# Tuning a minibinder against a Thermaceae beta-xylosidase

The target is a beta-xylosidase from Thermaceae, possibly just one domain of the enzyme.

Target sequence: MARRLQDFYAEAETALEFEPQNFQQMAGLVCFYDTGNWVYLRVSRDEQLGKTLNILTCDNGHYDEPLAQEIPIEGLGRVYLRVRFARETFSFAYSANGQDWQPIPLQFPAYKLSDDYCRGLGFTGTFIGLCAQDLSGSRLPADFDFFSYRAKE

Starting minibinder, 68 residues: RRYTMYGNYELMFSNEEGTKSIVLQELDDGKFKVDVEDGDEVTTYDYDKLFSDISSEDIRELSEKYLN

Backbone model:
């Protein structure tokens, strides 16, 4: 079974090696209900800040970027990405080494990725996975070293 | 286990053990294909459905069919 959110307390983590050349190339960790309802922590490239992290959201088709500024991570060849669910909310963090985590100061309501909110046809809930895109057409690889999911009791 | 992703839009979901995965990949016509990865074996299925119409119901069905 794919990694569906089944626990009040859960954590998913990956390590990404990805060297975007432009802002049309992205890769990261996604919390997904459907193509109109998701929250995505991604690595990309900003013309001024260089390699960055950002959080992108879609809320019943409404796109937003809730961080005031993208997080610069230039010089990190590998970045660890994490999402943590705690009851009614979830949040992201990143790390250069997989041990010392920097929290991203946003919390998201978990119900916005639910069947009731998204008006899904079945009882499926939220899936956590990996996403990559290259809208420039260059087939830039995104190398995820692992993907892990664990429940917290 | 290492995952390498390419292409226009790709979504990947794995089983709990990390031994199998589904990779949903948007094609040039806006439809998608699914690569089912089981160790070194990859099987590809084409879908007559738009990538923009993928939902957690599709992921649940693919997961039940291929990731057990």
């Amino acid at each position: 079974m794919a990694r569906r959110l089944q626990d009040f307390y859960a954590e998913a983590e990956t390590a990404l090696e990805f060297e975007p050349q432009n802002f049309q190339q992205m890769a990261g960790l996604v919390c997904f209900y459907d193509t109109g309802n998701w929250v995505y922590l991604r690595v990309s490239r900003d013309e001024q800040l260089g390699k960055t992290l950002n959080i992108l959201t879609c809320d019943n088709g409404h796109y937003d970027e809730p961080l005031a500024q993208e997080i610069p991570i230039e010089g990190l060849g590998r970045v660890y990405l994490r999402v943590r669910f705690a009851r009614e909310t979830f949040s992201f963090a990143y790390s250069a080494n997989g041990q010392d985590w920097q929290p991203i100061p946003l919390q998201f309501p978990a119900y916005k990725l639910s069947d009731d909110y998204c008006r899904g046809l079945g009882f499926t809930g939220t899936f956590i996975g990996l996403c990559a895109q290259d809208l420039s057409g260059s087939r830039l690889p995104a190398d995820f070293d692992f993907f892990s999911y664990r429940a917290k009791e | 286990r290492r995952y390498t992703m390419y292409g226009n839009y790709e979504l990947m979901f794995s089983n709990e053990e990390g031994t199998k995965s589904i990779v949903l990949q948007e094609l040039d016509d806006g439809k998608f294909k699914v690569d089912v990865e089981d160790g070194d074996e990859v099987t590809t299925y084409d879908y007559d459905k738009l990538f923009s119409d993928i939902s957690s119901e599709d992921i649940r069905e693919l997961s039940e069919k291929y990731l057990n």

The site consists of target strands and their neighboring loops. The binder's first strand pairs with the target backbone at Ala142 and Phe144, and its second strand does so at Leu130 and Ala132 before reaching the target's N-terminus. The binder's helix and the loop leading into it lie against target Phe32, Tyr33, Thr35, Thr124 and Phe127.

All structures here are computed, and every effect reflects how a prediction model rates the interface, not a measurement. Each step mutates the baseline, the best design so far, and is compared with it.

## The strands and the end of the helix

Step 1, Tyr3Met/Ser63Val, is predicted to destabilize the complex greatly. In the binder's first strand, Met3 keeps the backbone hydrogen bond to target Phe144 but trades contact with Phe146 for Leu130. In the helix, Ser63 hydrogen-bonds to the backbone of target Ala2, whereas valine has no hydroxyl and rests against target Phe127. Either change could be responsible, and neither is kept.

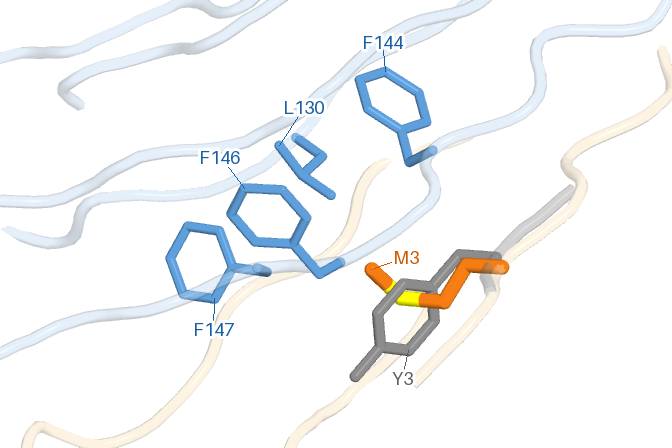
Tyr3Met beside target Leu130, Phe144 and Phe146, with the old side chain gray, the new one orange and target residues blue. Dashes in these pictures mark polar contacts in a single prediction; only those that persist from model to model count as bonds in the text.

Step 2, Ser14Val, ranks higher and becomes the baseline. This second-strand position retains its backbone hydrogen bond to target Arg3 and now also meets target Phe147. Nearby, binder Glu16 gains a backbone bond to target Met1. Valine is nonpolar and well suited to strands, so it plausibly covers the aromatic ring while steadying this end of the strand.

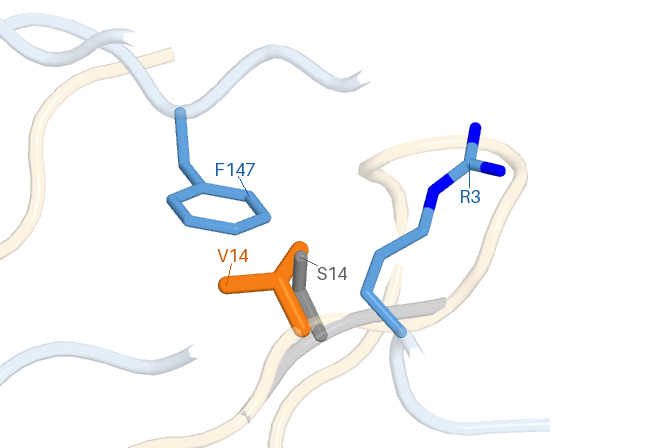
Ser14Val with target Arg3 and Phe147.

Step 3, Met12Phe, ranks far lower, so methionine stays. Both residues lie against target Leu130 and bond to its backbone, but their neighbors change: binder Phe13 loses target Phe32, and binder Val14 and Glu16 lose backbone bonds to the target's N-terminus. A rigid ring may fit here only by displacing the rest of the strand.

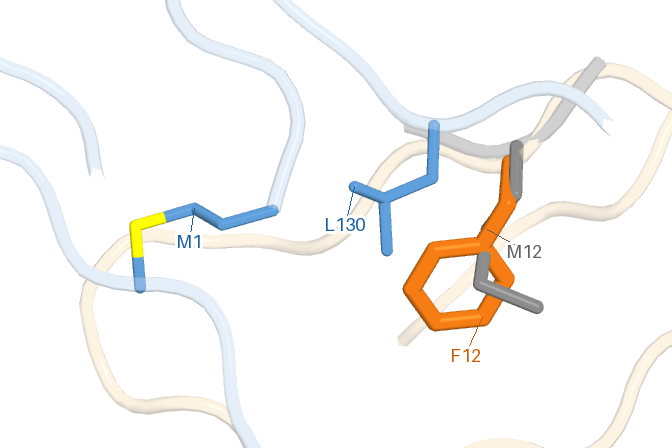
Met12Phe with target Met1 and Leu130.

## The start of the helix

Step 4, Glu57Gln, leaves the ranking essentially unchanged, and the baseline keeps glutamate. Glu57 rests on target Thr124, while glutamine only grazes target Leu121, Gly122 and Thr124. The negative charge at this position appears to contribute little.

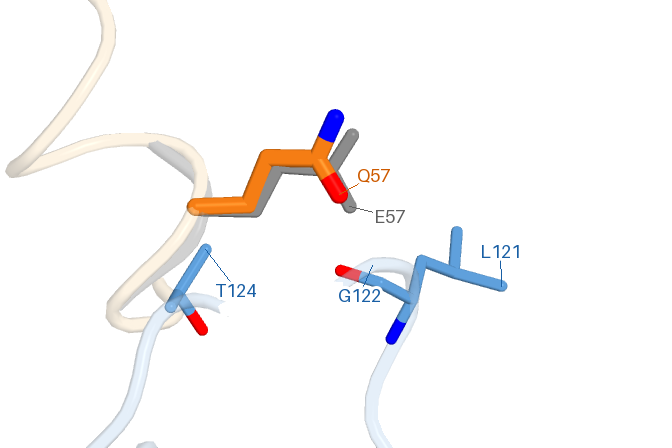
Glu57Gln near target Leu121, Gly122 and Thr124.

Step 5, Ser56Val/Glu57Asn, is strongly disfavored by the calculation and is discarded. In the baseline, binder Ser56 nestles against target Tyr33 and Phe127 and hydrogen-bonds to Thr124 and the backbones of Tyr33 and Gly125. The mutant cannot be placed reliably on the target, so its contacts are unknown. Replacing a bonded hydroxyl with a branched, nonpolar group is a likely cause, although Asn57 may contribute.

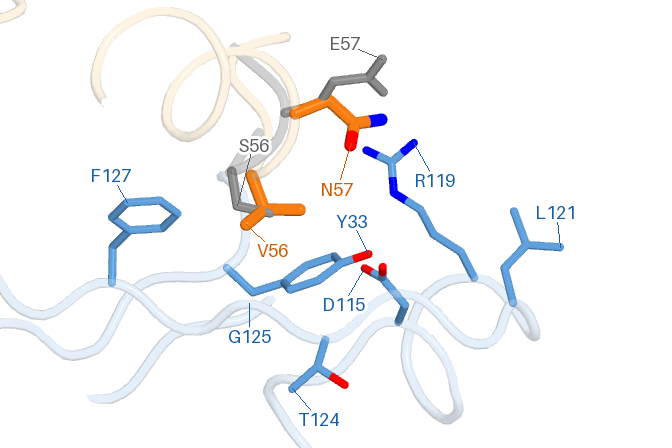
Ser56Val/Glu57Asn among target Tyr33, Thr124, Gly125 and Phe127.

## The paired strands and the binder's N-terminus

Step 6, Met5Leu/Met12Leu, is predicted to stabilize the complex, and both leucines are carried forward. They reproduce the methionines' backbone bonds and packing: Leu5 against target Leu130, Cys131, Ala132 and Phe144, and Leu12 against Leu130. Elsewhere, binder Tyr3 gains contact with target Leu130, and binder Glu16 bonds to target Gln6. Leucine may fill the same nonpolar space with less flexibility, but the two mutations' contributions cannot be separated.

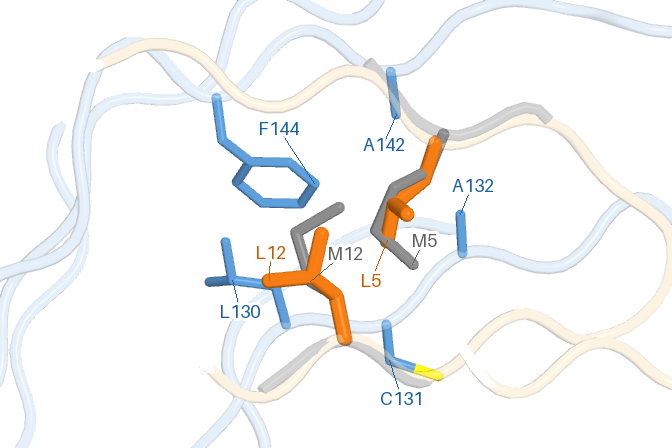
Met5Leu/Met12Leu with target Leu130, Cys131, Ala132, Ala142 and Phe144.

In step 7, Arg1Tyr, the predicted effect is strongly negative, and arginine stays. Either residue merely brushes the target around Asp145, so the local contacts do not explain the result. Farther away there are both gains and losses, the latter including the backbone bonds from binder Val14 to target Arg3 and from binder Glu16 to target Met1.

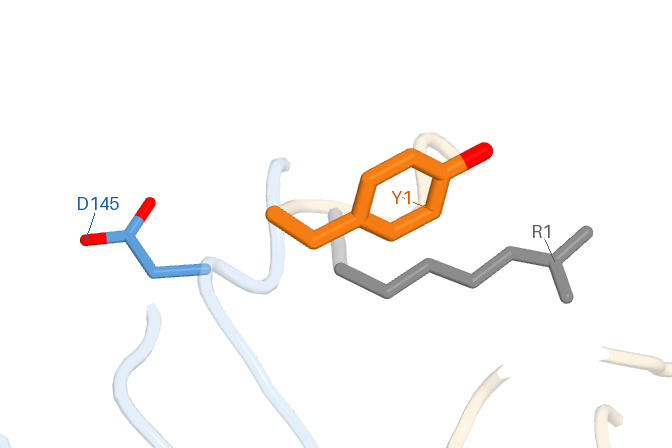
Arg1Tyr near target Asp145.

Step 8, Glu10Ser/Ser21Ala, is favored by the calculation and gives the new baseline. Ser10, in the second strand, makes the same backbone bond to target Ala132 as glutamate does. Position 21, in the third strand, has no lasting target contact before or after. The contacts offer no explanation for the gain, and neither mutation can be credited alone.

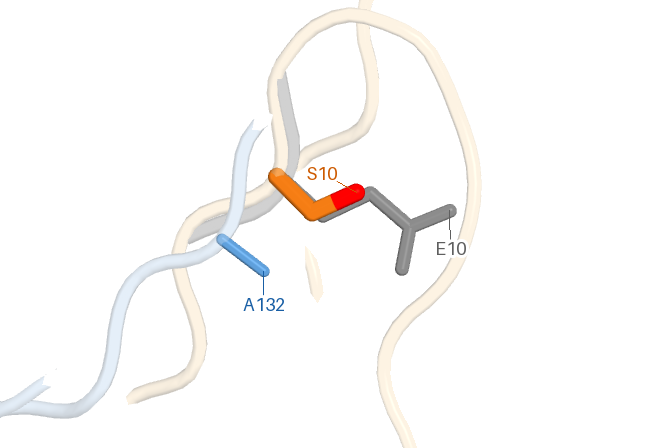
Glu10Ser beside target Ala132.

Step 9, Tyr3Glu/Thr4Lys, ranks far lower and is dropped. Glu3 preserves the backbone bond to target Phe144 but gives up the tyrosine's packing against Leu130 and Phe146. Lys4 touches target Asp143 without the threonine's hydrogen bond, and no salt bridge appears despite the opposite charges. Bonds to the target's N-terminus are also lost. A carboxylate probably suits the nonpolar patch poorly, though either mutation could matter.

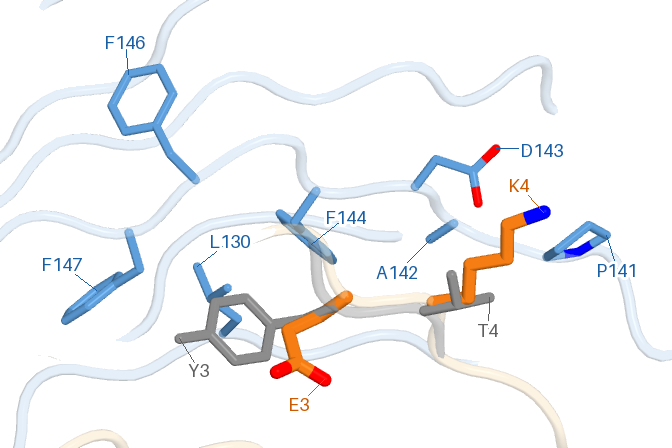
Tyr3Glu/Thr4Lys with target Leu130, Asp143, Phe144 and Phe146.

Step 10, Phe13Asn/Val14Ala, is predicted to destabilize the complex severely, leaving the baseline in place. Binder Phe13 spans target Ala2, Phe32, Phe127, Ile128 and Gly129, of which the small, polar asparagine retains only Phe127. Ala14 scarcely reaches target Phe147 and lacks the backbone bond to Arg3. Together, the mutations strip nonpolar surface from the second strand, which probably accounts for the drop.

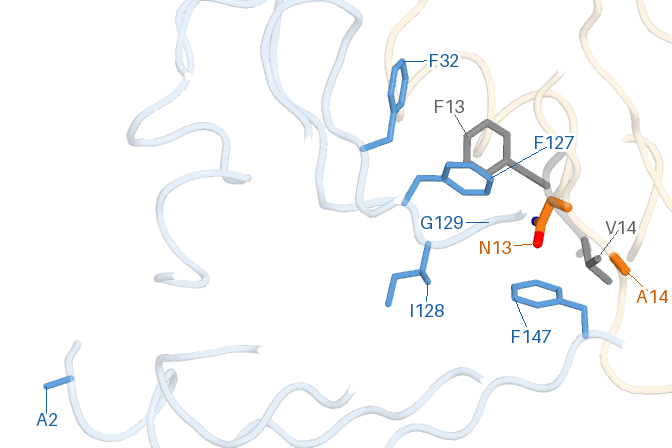
Phe13Asn/Val14Ala among target Phe32, Phe127, Ile128 and Phe147.

Step 11, Leu11Phe/Leu12Gly, ranks lower and is not adopted. Phe11 keeps the leucine's contacts with target Phe32 and Cys131 and adds Val30. Gly12 still bonds to the backbone of target Leu130 but has no side chain to lay against it. That loss, together with glycine's flexibility in a strand, may outweigh any benefit from the ring, though the ring could itself be unfavorable.

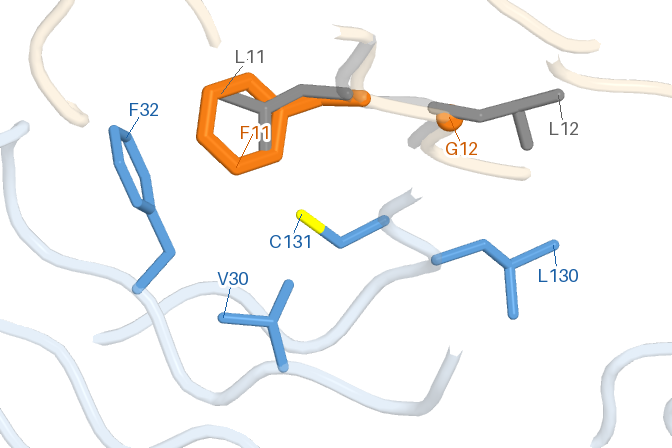
Leu11Phe/Leu12Gly with target Val30, Phe32, Leu130 and Cys131.

Step 12, Arg1Asn/Val14Trp, has a large negative predicted effect and is set aside. Asn1, like arginine, hardly meets the target. Trp14 reaches target Leu130 as well as Phe147 but loses the backbone bond to Arg3, while binder Tyr3 leaves Leu130 and binder Phe13 leaves target Ile128 and Gly129. Crowding by the indole is plausible, but step 7 warns against assuming that position 1 is neutral.

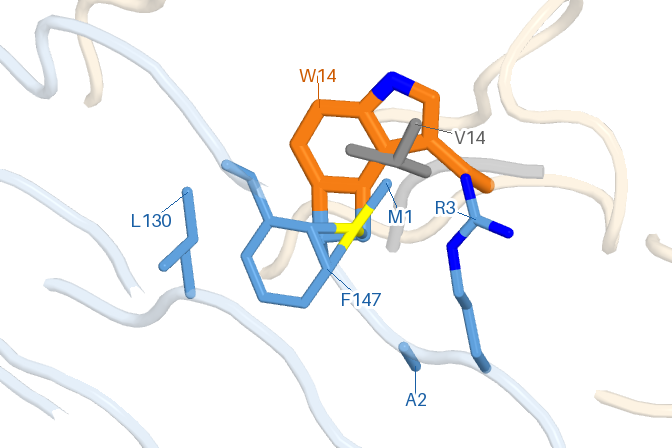
Val14Trp with target Met1, Arg3, Leu130 and Phe147.

## The helix and its leading loop

Step 13, Ser52Thr/Ser63Ala, is heavily disfavored by the calculation, so both serines remain. In the loop, Thr52 loses the serine's hydrogen bond to target Thr35. Ala63 gives up target Met1 and the bond to Ala2, and meets Phe127 instead, as valine does in step 1. The repeated pattern suggests that the Ser63 hydroxyl helps hold the target's N-terminus, although neither step tests it alone.

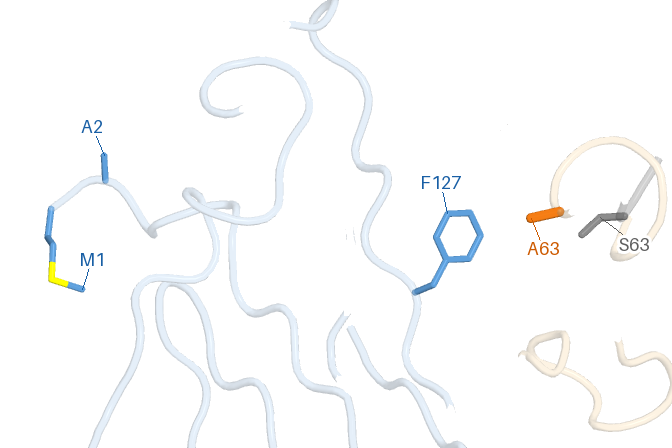
Ser63Ala with target Met1, Ala2 and Phe127.

Step 14, Ile54Tyr/Ser56Trp, ranks far lower and is discarded. In the baseline, binder Ile54 leans on target Phe32 and pairs with the backbone of Thr35, while binder Ser56 fits among target Tyr33, Thr124 and Phe127. The model finds no trustworthy arrangement for the mutant complex. There may simply be too little room for one or both aromatic side chains.

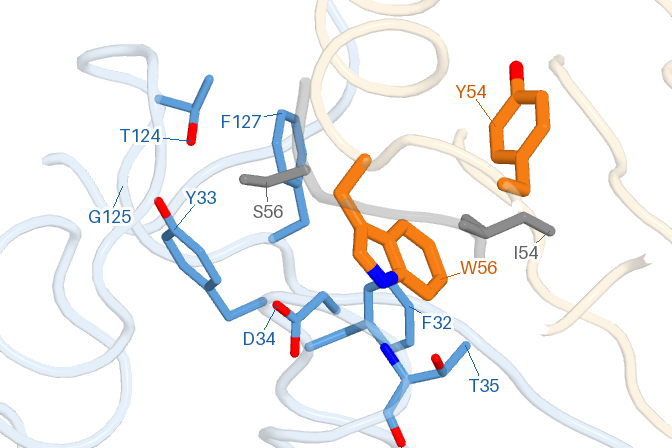
Ile54Tyr/Ser56Trp laid onto the baseline's pose, with target Phe32, Tyr33, Thr35, Thr124 and Phe127.

For step 15, Leu12Tyr/Ser56Met, the predicted effect is sharply negative, and the baseline stands. The binder's placement is again too uncertain to read contacts from. Tyrosine puts a ring where leucine meets target Leu130, recalling step 3, and methionine replaces the hydroxyl that bonds to target Thr124 with a long nonpolar chain. Either could be enough to upset the fit.

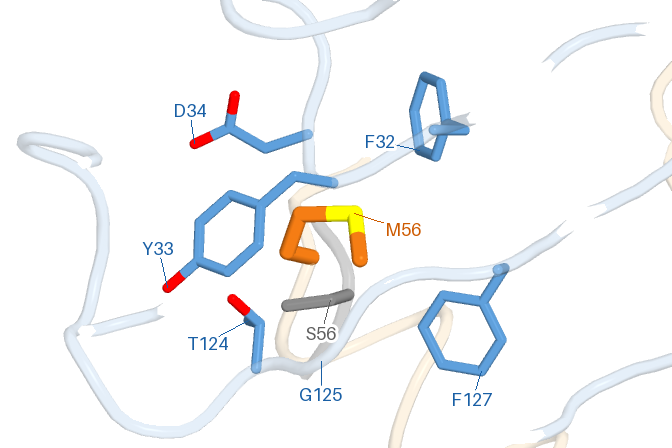
Ser56Met among target Tyr33, Thr124, Gly125 and Phe127.

Step 16, Ser56Ala, is predicted to destabilize the complex greatly, and serine is retained. Alanine still touches target Tyr33 but loses the backbone bond to it, the hydrogen bond to Thr124, and the packing against Thr124 and Phe127. Backbone bonds to the target's N-terminus disappear too. Since this mutation removes only the hydroxyl, excess bulk cannot be the cause. The site seems to need serine's hydrogen bonding, which also fits the results with valine, tryptophan and methionine.

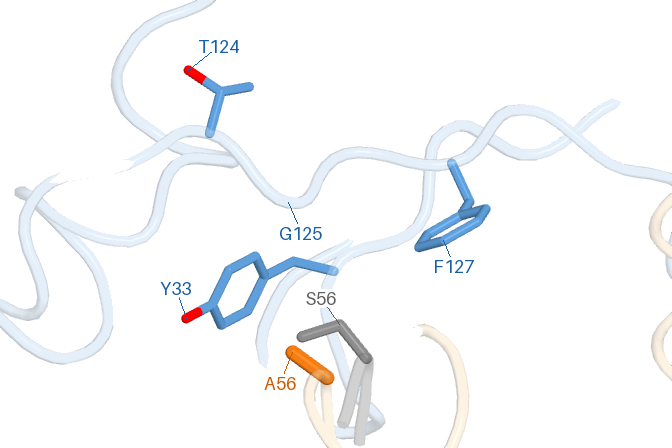
Ser56Ala with target Tyr33, Thr124, Gly125 and Phe127.

## Where the second strand meets the target's N-terminus

Step 17, Phe13Leu/Glu16Lys, is strongly disfavored by the calculation and is not kept. Of the phenylalanine's broad contacts, Leu13 holds only target Phe127. In the following loop, binder Glu16 forms a salt bridge with target Arg4 and hydrogen bonds with Met1, Arg3 and Gln6. Lysine loses them all and just skims target Tyr149. Repulsion by the target's arginines and poorer filling at position 13 are both reasonable explanations.

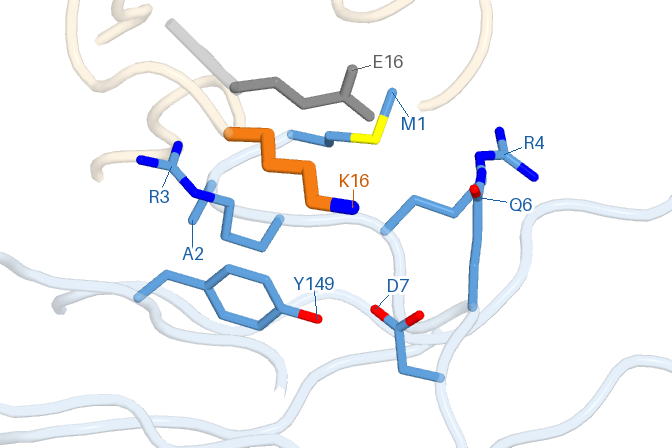
Glu16Lys with target Met1, Arg3, Arg4, Gln6 and Tyr149.

Step 18, Val14Phe, ranks far lower, so valine stays. Like tryptophan, phenylalanine touches target Leu130 and Phe147 but forfeits the backbone bond to Arg3. Binder Tyr3 loses target Leu130 and Phe146, and binder Glu16 loses its backbone bond to target Met1. This single mutation supports the crowding proposed in step 12: a larger side chain can gain a contact at its neighbors' expense.

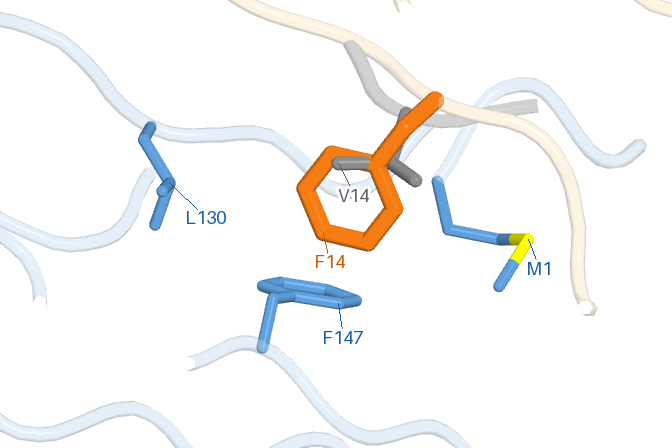
Val14Phe with target Met1, Leu130 and Phe147.

## The whole interface

The best design comes from step 8 and carries Met5Leu/Glu10Ser/Met12Leu/Ser14Val/Ser21Ala. It ranks far higher than the starting design, and its interface is predicted with confidence.

Final sequence: RRYTLYGNYSLLFVNEEGTKAIVLQELDDGKFKVDVEDGDEVTTYDYDKLFSDISSEDIRELSEKYLN

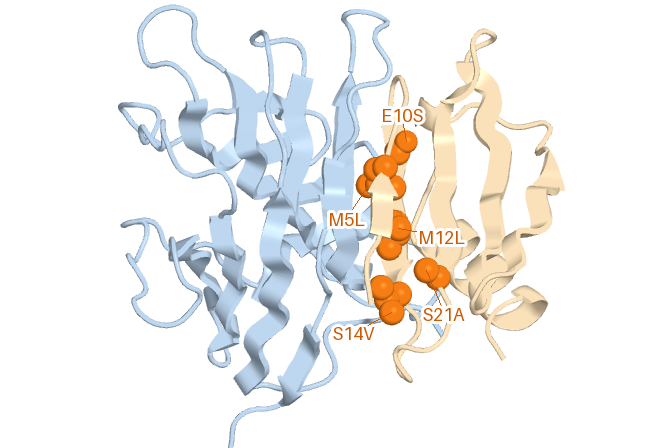
The final complex, with the target pale blue, the binder pale orange and the side chains that differ from the start as orange spheres.

The predictions favor a binder that pairs its strands with the target backbone and covers the surface around target Leu130 with moderately sized aliphatic side chains: leucine at binder positions 5 and 12, and valine at 14. They also favor keeping the rings of binder Tyr3, against target Leu130 and Phe146, and binder Phe13, against target Phe32 and Phe127, though that evidence comes from paired mutations.

Among polar residues, the clearest preference is for binder Ser56, small and hydrogen-bonded beside target Tyr33 and Thr124. Paired mutations also suggest keeping the acidic Glu16 and the hydroxyl of Ser63, both of which engage the target's N-terminus. Binder position 57 tolerates glutamine, whereas position 1 is sensitive despite its slight contact.

The calculations disfavor aromatic bulk at binder positions 12 and 14 and loss of the hydroxyl at 56. Less certainly, they disfavor an acid at 3, glycine at 12, a smaller residue at 13 and a positive charge at 16. Many low-ranking variants lose backbone bonds to target Met1 and Arg3, even when mutated elsewhere, so the favored side chains are those that fill their own space while leaving that pairing intact.